# Tuning a minibinder against a Lacticaseibacillus CSD domain-containing protein

The starting design is an 83-residue minibinder set against a CSD domain-containing protein from Lacticaseibacillus.

Target sequence, possibly a single domain of the protein: MQLGKVRWYDAGVGRGIIDADDGKVVFLPYHAIEGTDISRFQLTEKQRVEFDLTNEAFSFDGLTGQYRATRMRPVK

Starting design: GVEVVVSSTEVKVRFEGEADLELVKDFLRKNGFNNLEEREENGERLLYMIFPEAESEEYKKENVEFGKEIAGHIVKYVEKLEQ

Backbone model:
């Protein structure tokens, strides 16, 4: 896993963006967030996370990139 | 109980028996879901969670998958209240 921060996350739609520490912009879909509790969707700006990613282009809301998170959890 | 119908545009919740719309609305709001509307149809109060317009078929499918996840949480919450 690598490290980053949540740029933003919209719980109502179940998607957001991670800014990786190495500079990558990473799409965060709801199903990448580890856990089963509904509270796991309460992510805030600058929340520290560790995550896995894959090369998968994304484009939404005027933002584009080449990476998608496959697995993510908050850092304690 | 509740009946929940999911589409690419919304999650629609119908309330049956003693199920309480205000409790479900409060549950969703406290978990960060602010895209809620209450509507009245044929004398019934319904709760809607509205998705923004999907840009592609992929995002429409993701709305449905996400809505089903949330629907499961709503059903479990109501079941817990009715025990």
């Amino acid at each position: 896993m690598q490290l980053g921060k949540v740029r933003w996350y919209d719980a109502g739609v179940g998607r957001g963006i991670i800014d990786a520490d190495d500079g990558k912009v990473v799409f965060l879909p709801y199903h990448a967030i580890e856990g089963t509790d509904i509270s796991r969707f309460q992510l805030t700006e600058k929340q520290r996370v560790e995550f896995d990613l894959t090369n998968e282009a994304f484009s939404f809301d005027g933002l584009t990139g080449q990476y998608r998170a496959t697995r993510m959890r908050p850092v304690k | 109980g509740v009946e929940v119908v999911v589409s690419s545009t919304e999650v629609k919740v119908r309330f049956e028996g003693e199920a309480d719309l205000e409790l479900v609305k409060d549950f969703l709001r406290k978990n960060g879901f602010n895209n809620l509307e209450e509507r009245e149809e044929n004398g019934e109060r319904l709760l809607y969670m509205i998705f923004p317009e999907a840009e592609s078929e992929e995002y429409k499918k993701e709305n449905v998958e996400f809505g089903k996840e949330i629907a499961g949480h709503i059903v479990k919450y109501v079941e817990k209240l009715e025990q």

Every structure and outcome here comes from computation, with no laboratory measurement behind it.

The binder meets the target through two helices and nearby loops. From helix 1, F27 and N31 rest against target I38, and in the following loop F33 and N35 meet the target's A11–V13 loop. Helix 2 places F66 between that loop and target Y30 and F41, while its glutamates pair with target R15, R40 and R68.

Each trial modifies the best design so far, called the template, and is compared with it. Residues belong to the binder unless marked as the target's.

## 1. F66H

F66H leaves predicted binding about the same. On helix 2, phenylalanine touches target A11, V13, G14, Y30 and F41. Histidine gives up packing against target A11 and F41 but hydrogen-bonds to the backbone of that alanine, which may compensate. The template keeps F66.

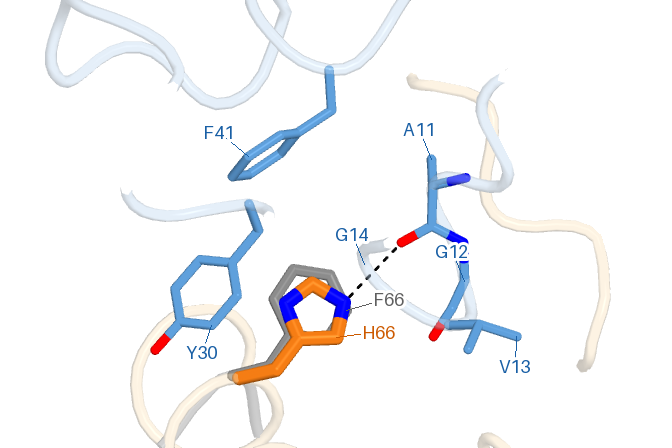
F66H, with the old side chain in gray, the new in orange, and target A11, G12, V13, G14, Y30 and F41 in blue. Here and below, any dashes link polar atoms that lie close in one sampled model; the text counts only contacts that most of the models share.

## 2. G17K and A54E

Together, G17K and A54E are predicted to improve binding. Neither loop position has a steady target contact beforehand, and K17 still has none. E54 forms a salt bridge with target R15, and F33 now reaches target F41. The new charge pair is a plausible cause, though neither substitution is tested alone. Both enter the template.

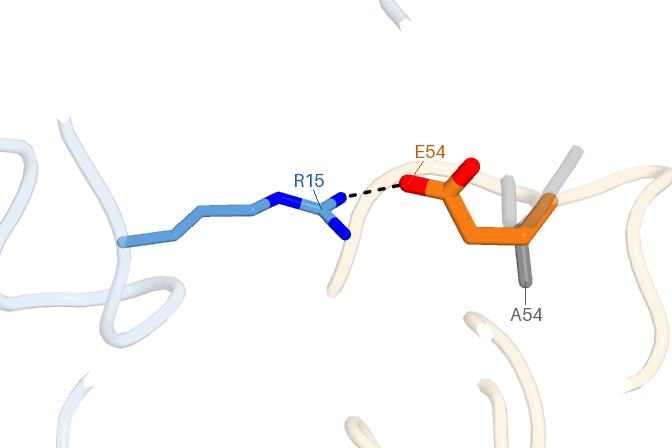
A54E beside target R15.

## 3. E62F and F66A

With E62F and F66A, predicted binding is far weaker. In the template's helix 2, E62 pairs with target R68, and F66 lies against target V13, G14, Y30 and F41. The variant cannot be placed reliably, so its contacts are unknown. Removing the charge, the ring or both could be responsible, and neither substitution is kept.

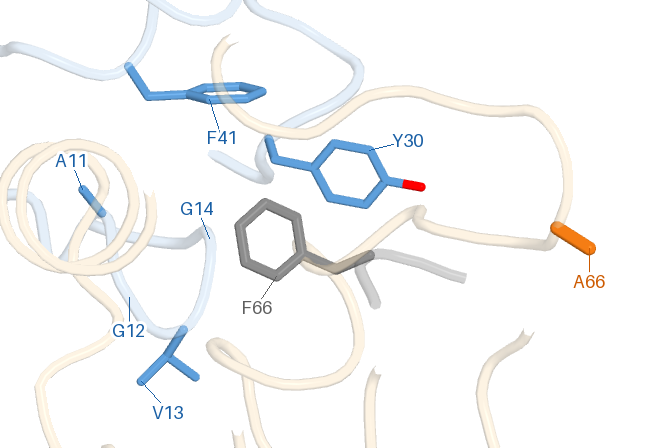
F66A, with the variant laid onto the template's pose, among target A11, G12, V13, G14, Y30 and F41.

## 4. N35Q

N35Q is predicted to impair binding severely. Loop residue N35 sits against target G12 and hydrogen-bonds to its backbone. Glutamine holds no lasting contact, and F33 also leaves that glycine, although F51 moves against target G12 and V13. The amide is the same but one carbon farther out, which suggests that reach matters here. N35 stays.

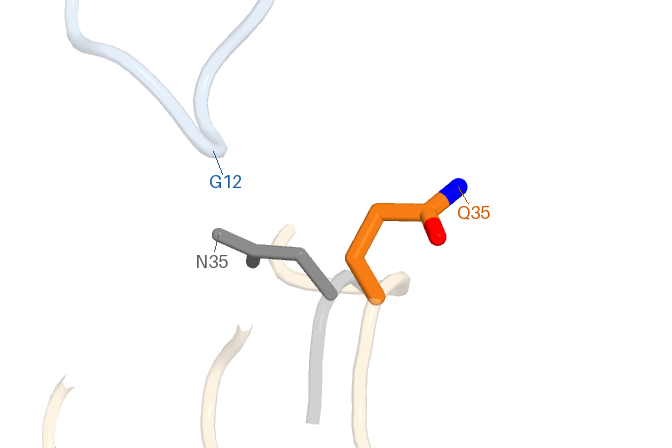
N35Q next to target G12.

## 5. G32T and N35Q

The pair G32T and N35Q underperforms by a wide margin in silico. Loop residue G32 only grazes target A11, G12 and Q42, whereas threonine settles against target Q42. Q35 again loses the hold on target G12, and F33 parts from target G12 and F41. Threonine does not rescue N35Q, and the template is unchanged.

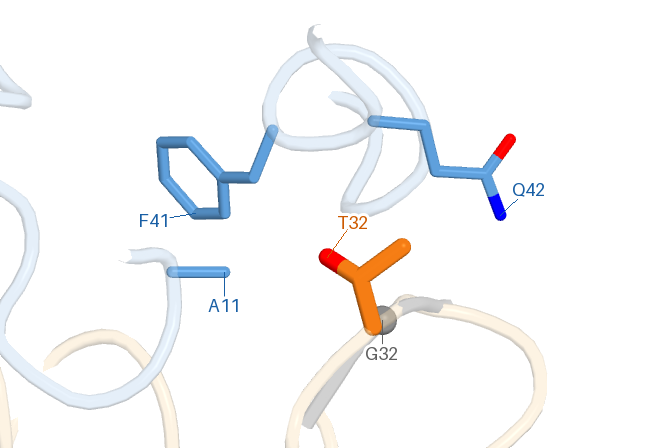
G32T with target A11, F41 and Q42.

## 6. N63M

Predicted binding is stronger with N63M. On helix 2, both side chains merely brush target V13 and R15, and some contacts elsewhere disappear, including that of Y59 with target F60. The contacts do not explain the gain. M63 is carried forward.

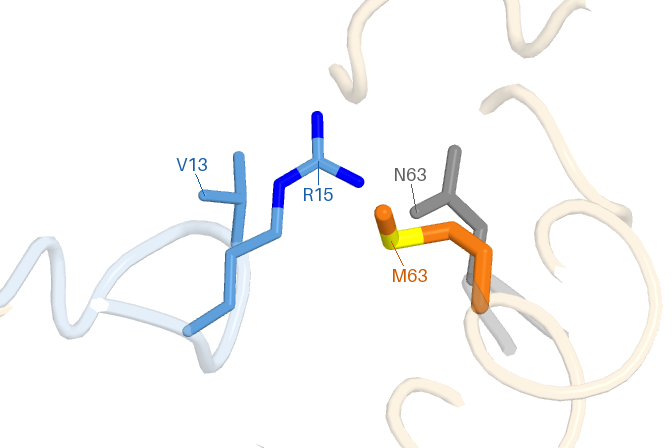
N63M near target V13 and R15.

## 7. N35S and E62K

N35S with E62K is predicted to impair binding. In the loop, serine hydrogen-bonds to target D10 in place of target G12. On helix 2, the charge reversal removes the salt bridge to target R68, and K62 instead touches target H31 and bonds through its backbone to target Y30. These new partners suggest a shifted pose that cannot be assigned to either substitution. Both are dropped.

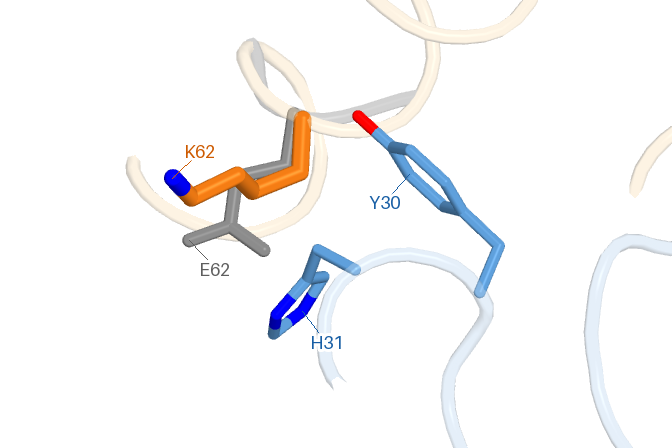
E62K, with the old binder laid onto the new pose, beside target Y30 and H31.

## 8. L28W and H73I

Combining L28W and H73I makes predicted binding much weaker. On helix 1, tryptophan presses against target I38, which leucine hardly reaches. On helix 2, H73's contact with target I38 gives way to a glancing one between isoleucine and target F41. The added bulk may fail to replace what histidine provides, but the two effects are not separated. The template stands.

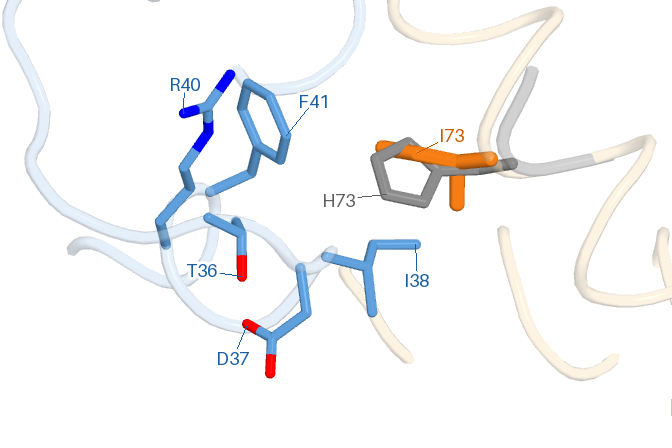
H73I with target T36, D37, I38, R40 and F41.

## 9. E69D

E69D underperforms the template in silico. Both acids touch target Y30 from helix 2, but only glutamate forms the salt bridge with target R40. Neighboring I70 also loses target F41. Aspartate keeps the charge yet is probably too short to deliver it to the arginine, so E69 is retained.

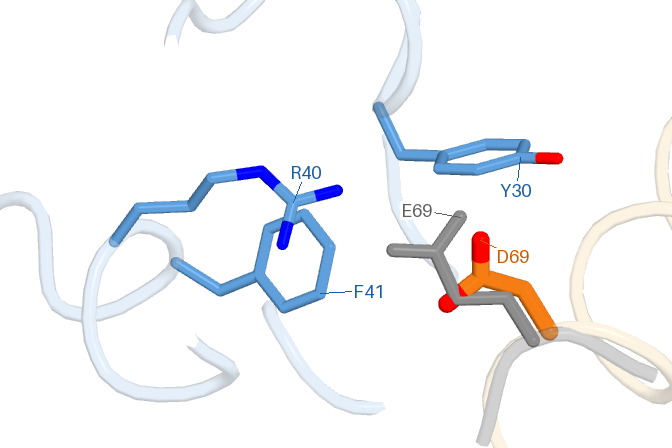
E69D alongside target Y30, R40 and F41.

## 10. H73L

H73L sharply weakens predicted binding. Leucine lies against target I38 just as histidine does. Elsewhere, F33 trades target G12 for target F41, and E62 approaches the like-charged target E56. The local contacts do not account for so large a loss, but hydrophobic packing alone seems insufficient at this helix 2 position. H73 remains.

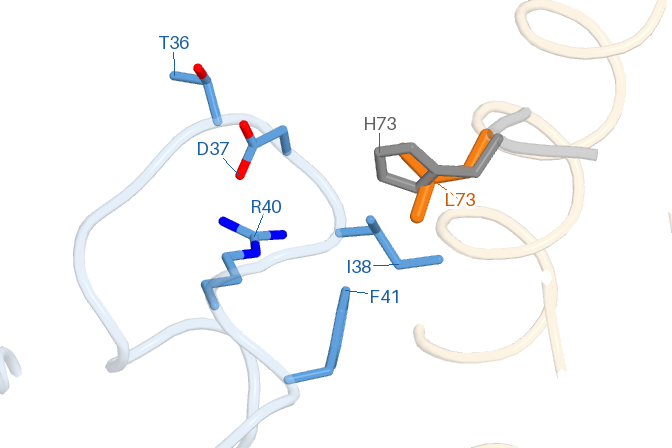
H73L near target T36, D37, I38, R40 and F41.

## 11. L46I

L46I has no appreciable effect on predicted binding. This strand 4 position makes no steady target contact with either side chain, and the two hydrophobic isomers presumably serve the fold similarly. The template keeps L46.

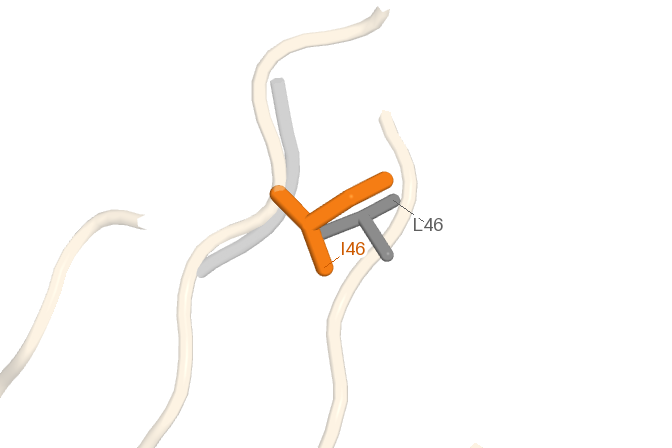
L46I, with no target residue close enough to be drawn.

## 12. F66Y and H73L

F66Y plus H73L is predicted to impair binding greatly. Tyrosine preserves most of F66's packing and adds a hydrogen bond to the backbone of target A11. L73 touches target F41 as well as I38, while F27 loses target I38 and F33 loses target G12. Because H73L alone causes a large drop, the result says little against tyrosine. Neither is adopted.

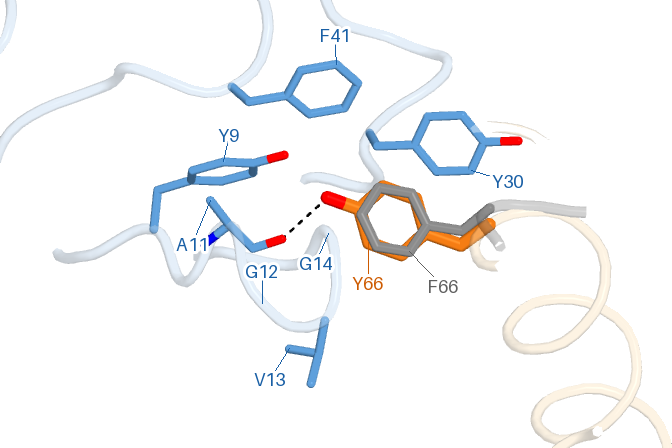
F66Y among target Y9, A11, G12, V13, G14, Y30 and F41.

## 13. F33I

F33I outperforms the template in silico. The smaller, branched side chain stays on target A11 and G12 and releases target I38. Meanwhile, M49 gains contact with target G12, and the backbone of E65 hydrogen-bonds to target Y30. Less bulk in this binder loop may let its surroundings seat better against the target. I33 joins the template.

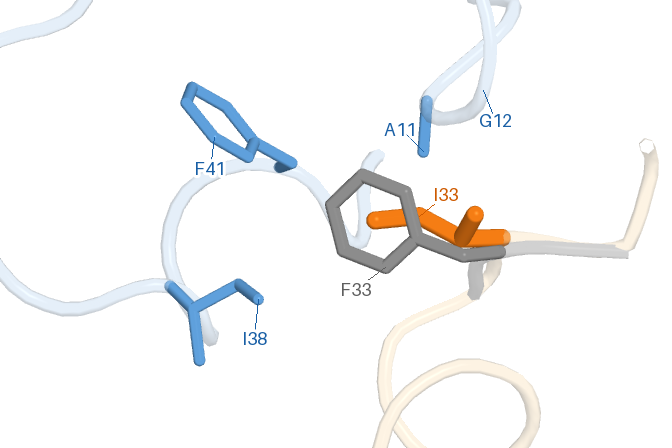
F33I with target A11, G12, I38 and F41.

## 14. E65Q

Predicted binding is essentially unchanged by E65Q. This helix 2 residue bonds to target Y30 through its backbone, which glutamine does too, so the side-chain charge appears to matter little. E65 stays.

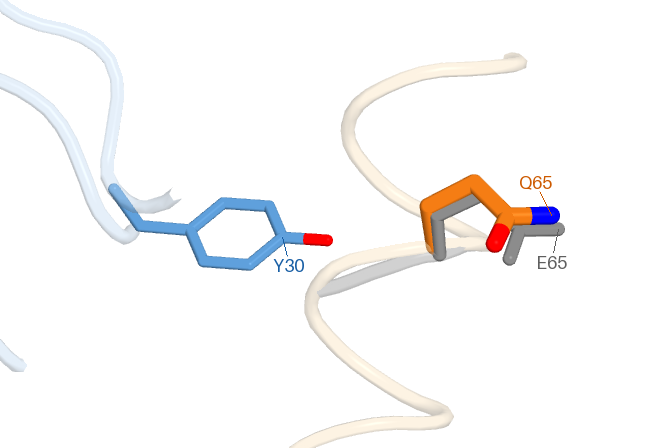
E65Q beside target Y30.

## 15. M49L

M49L performs on a par with the template in silico. Methionine reaches from strand 4 to target G12, whereas leucine has no persistent target contact. That touch therefore looks dispensable, although the template keeps M49.

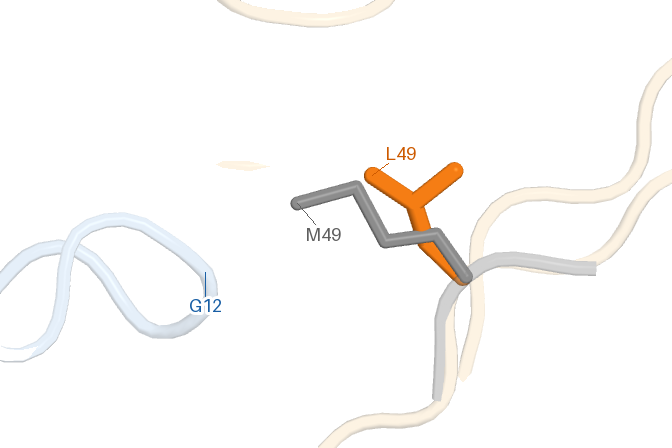
M49L near target G12.

## 16. N35M and M63F

Predicted binding falls steeply with N35M and M63F. M35 still touches target G12 but lacks the amide that bonds to its backbone. F63 lies against target V13, as M63 does in this template. Nearby, I33 and M49 lose target G12, and P52 loses target V13. The missing hydrogen bond echoes N35Q, though the bulkier F63 may contribute. Both are set aside.

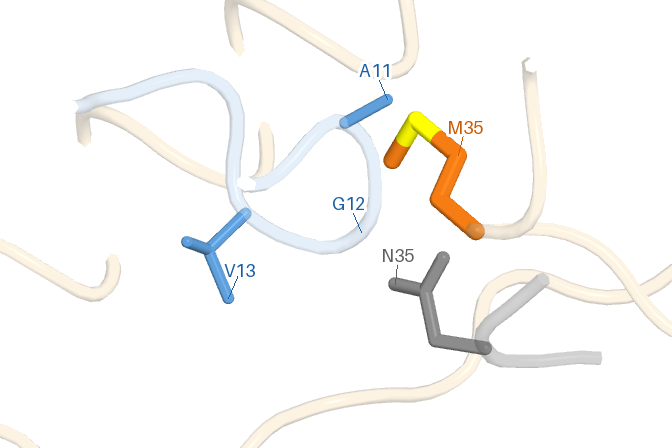
N35M with target A11, G12 and V13.

## 17. F66V

F66V is predicted to impair binding substantially. Valine retains target V13, G14 and Y30 but no longer reaches target G12 or F41. Histidine also misses target F41 and is tolerated on an earlier template, so that contact alone is an unlikely explanation. A flat ring probably covers this glycine-rich surface better than a short, branched side chain. F66 is retained.

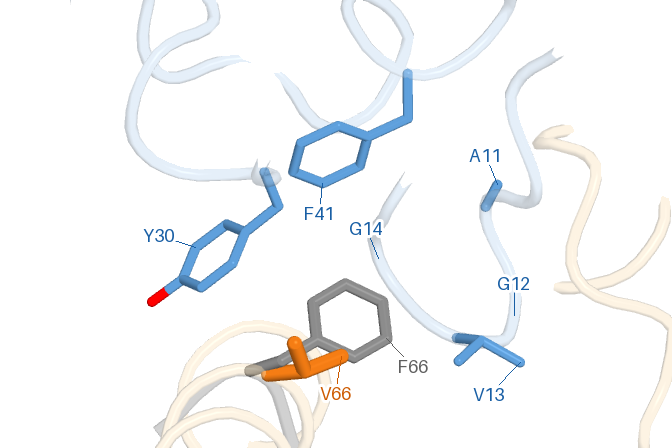
F66V among target A11, G12, V13, G14, Y30 and F41.

## 18. H73Y

With H73Y, predicted binding holds level. In this template, H73 lies against target D37 and I38 and hydrogen-bonds to the backbone of target T36. Tyrosine reproduces all of this and adds a bond to target R40, while I70 loses target F41. Set beside H73L, this suggests that the site suits a ring able to hydrogen-bond. The template keeps H73.

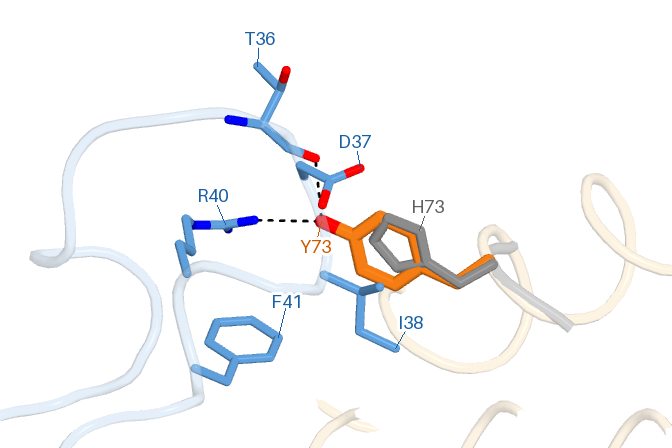
H73Y alongside target T36, D37, I38, R40 and F41.

## 19. M49S

M49S underperforms badly in silico. Serine loses the contact with target G12, and I33 shifts from that glycine to target I38. Leucine also gives up M49's contact, with no clear cost, so the likelier problem is the loss of hydrophobic bulk on strand 4, which may support the loop carrying I33. M49 stays.

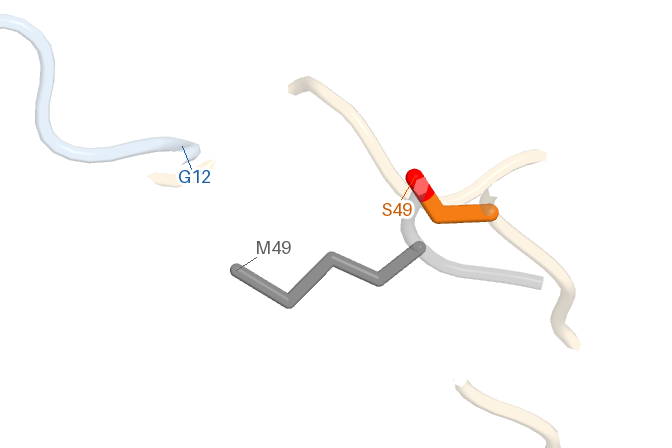
M49S near target G12.

## The resulting design and what the target wants

The best design of the series carries G17K, F33I, A54E and N63M. Its predicted binding is far stronger than that of the starting design, and its interface is modelled with confidence.

Final design: GVEVVVSSTEVKVRFEKEADLELVKDFLRKNGINNLEEREENGERLLYMIFPEEESEEYKKEMVEFGKEIAGHIVKYVEKLEQ

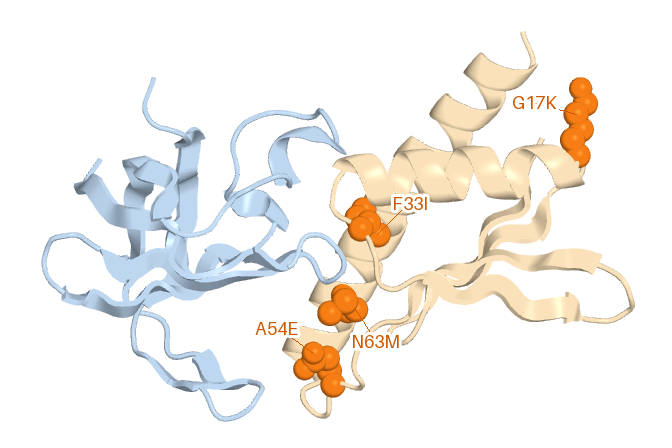
The whole final complex, with the target in pale blue, the binder in pale orange and side chains that differ from the start as orange spheres.

The predictions favor a close fit around the target's A11–G14 stretch, where glycine leaves the backbone accessible. Asparagine at binder position 35 appears to have both the length and the chemistry to bond to it. Isoleucine is preferred over phenylalanine at 33 and methionine over asparagine at 63, with a sizeable hydrophobic residue, methionine or leucine, at 49. Position 66 does best with a ring, phenylalanine or histidine, lying between this stretch and target Y30.

Around target I38 and F41, the modelled interface uses F27, N31 and I70, none of which is varied here. It also favors a hydrogen-bonding ring, histidine or tyrosine, at 73. Glutamates face the target's arginines: E54 meets target R15, E58 and E62 meet target R68, and E69 meets target R40. Of these, only E69 is tested alone.

The predictions argue against lengthening N35, shortening E69, or placing valine at 66, leucine at 73 or serine at 49. Replacing E62 also fares poorly, though only in paired substitutions. Conservative changes at 46 and 65 make little predicted difference.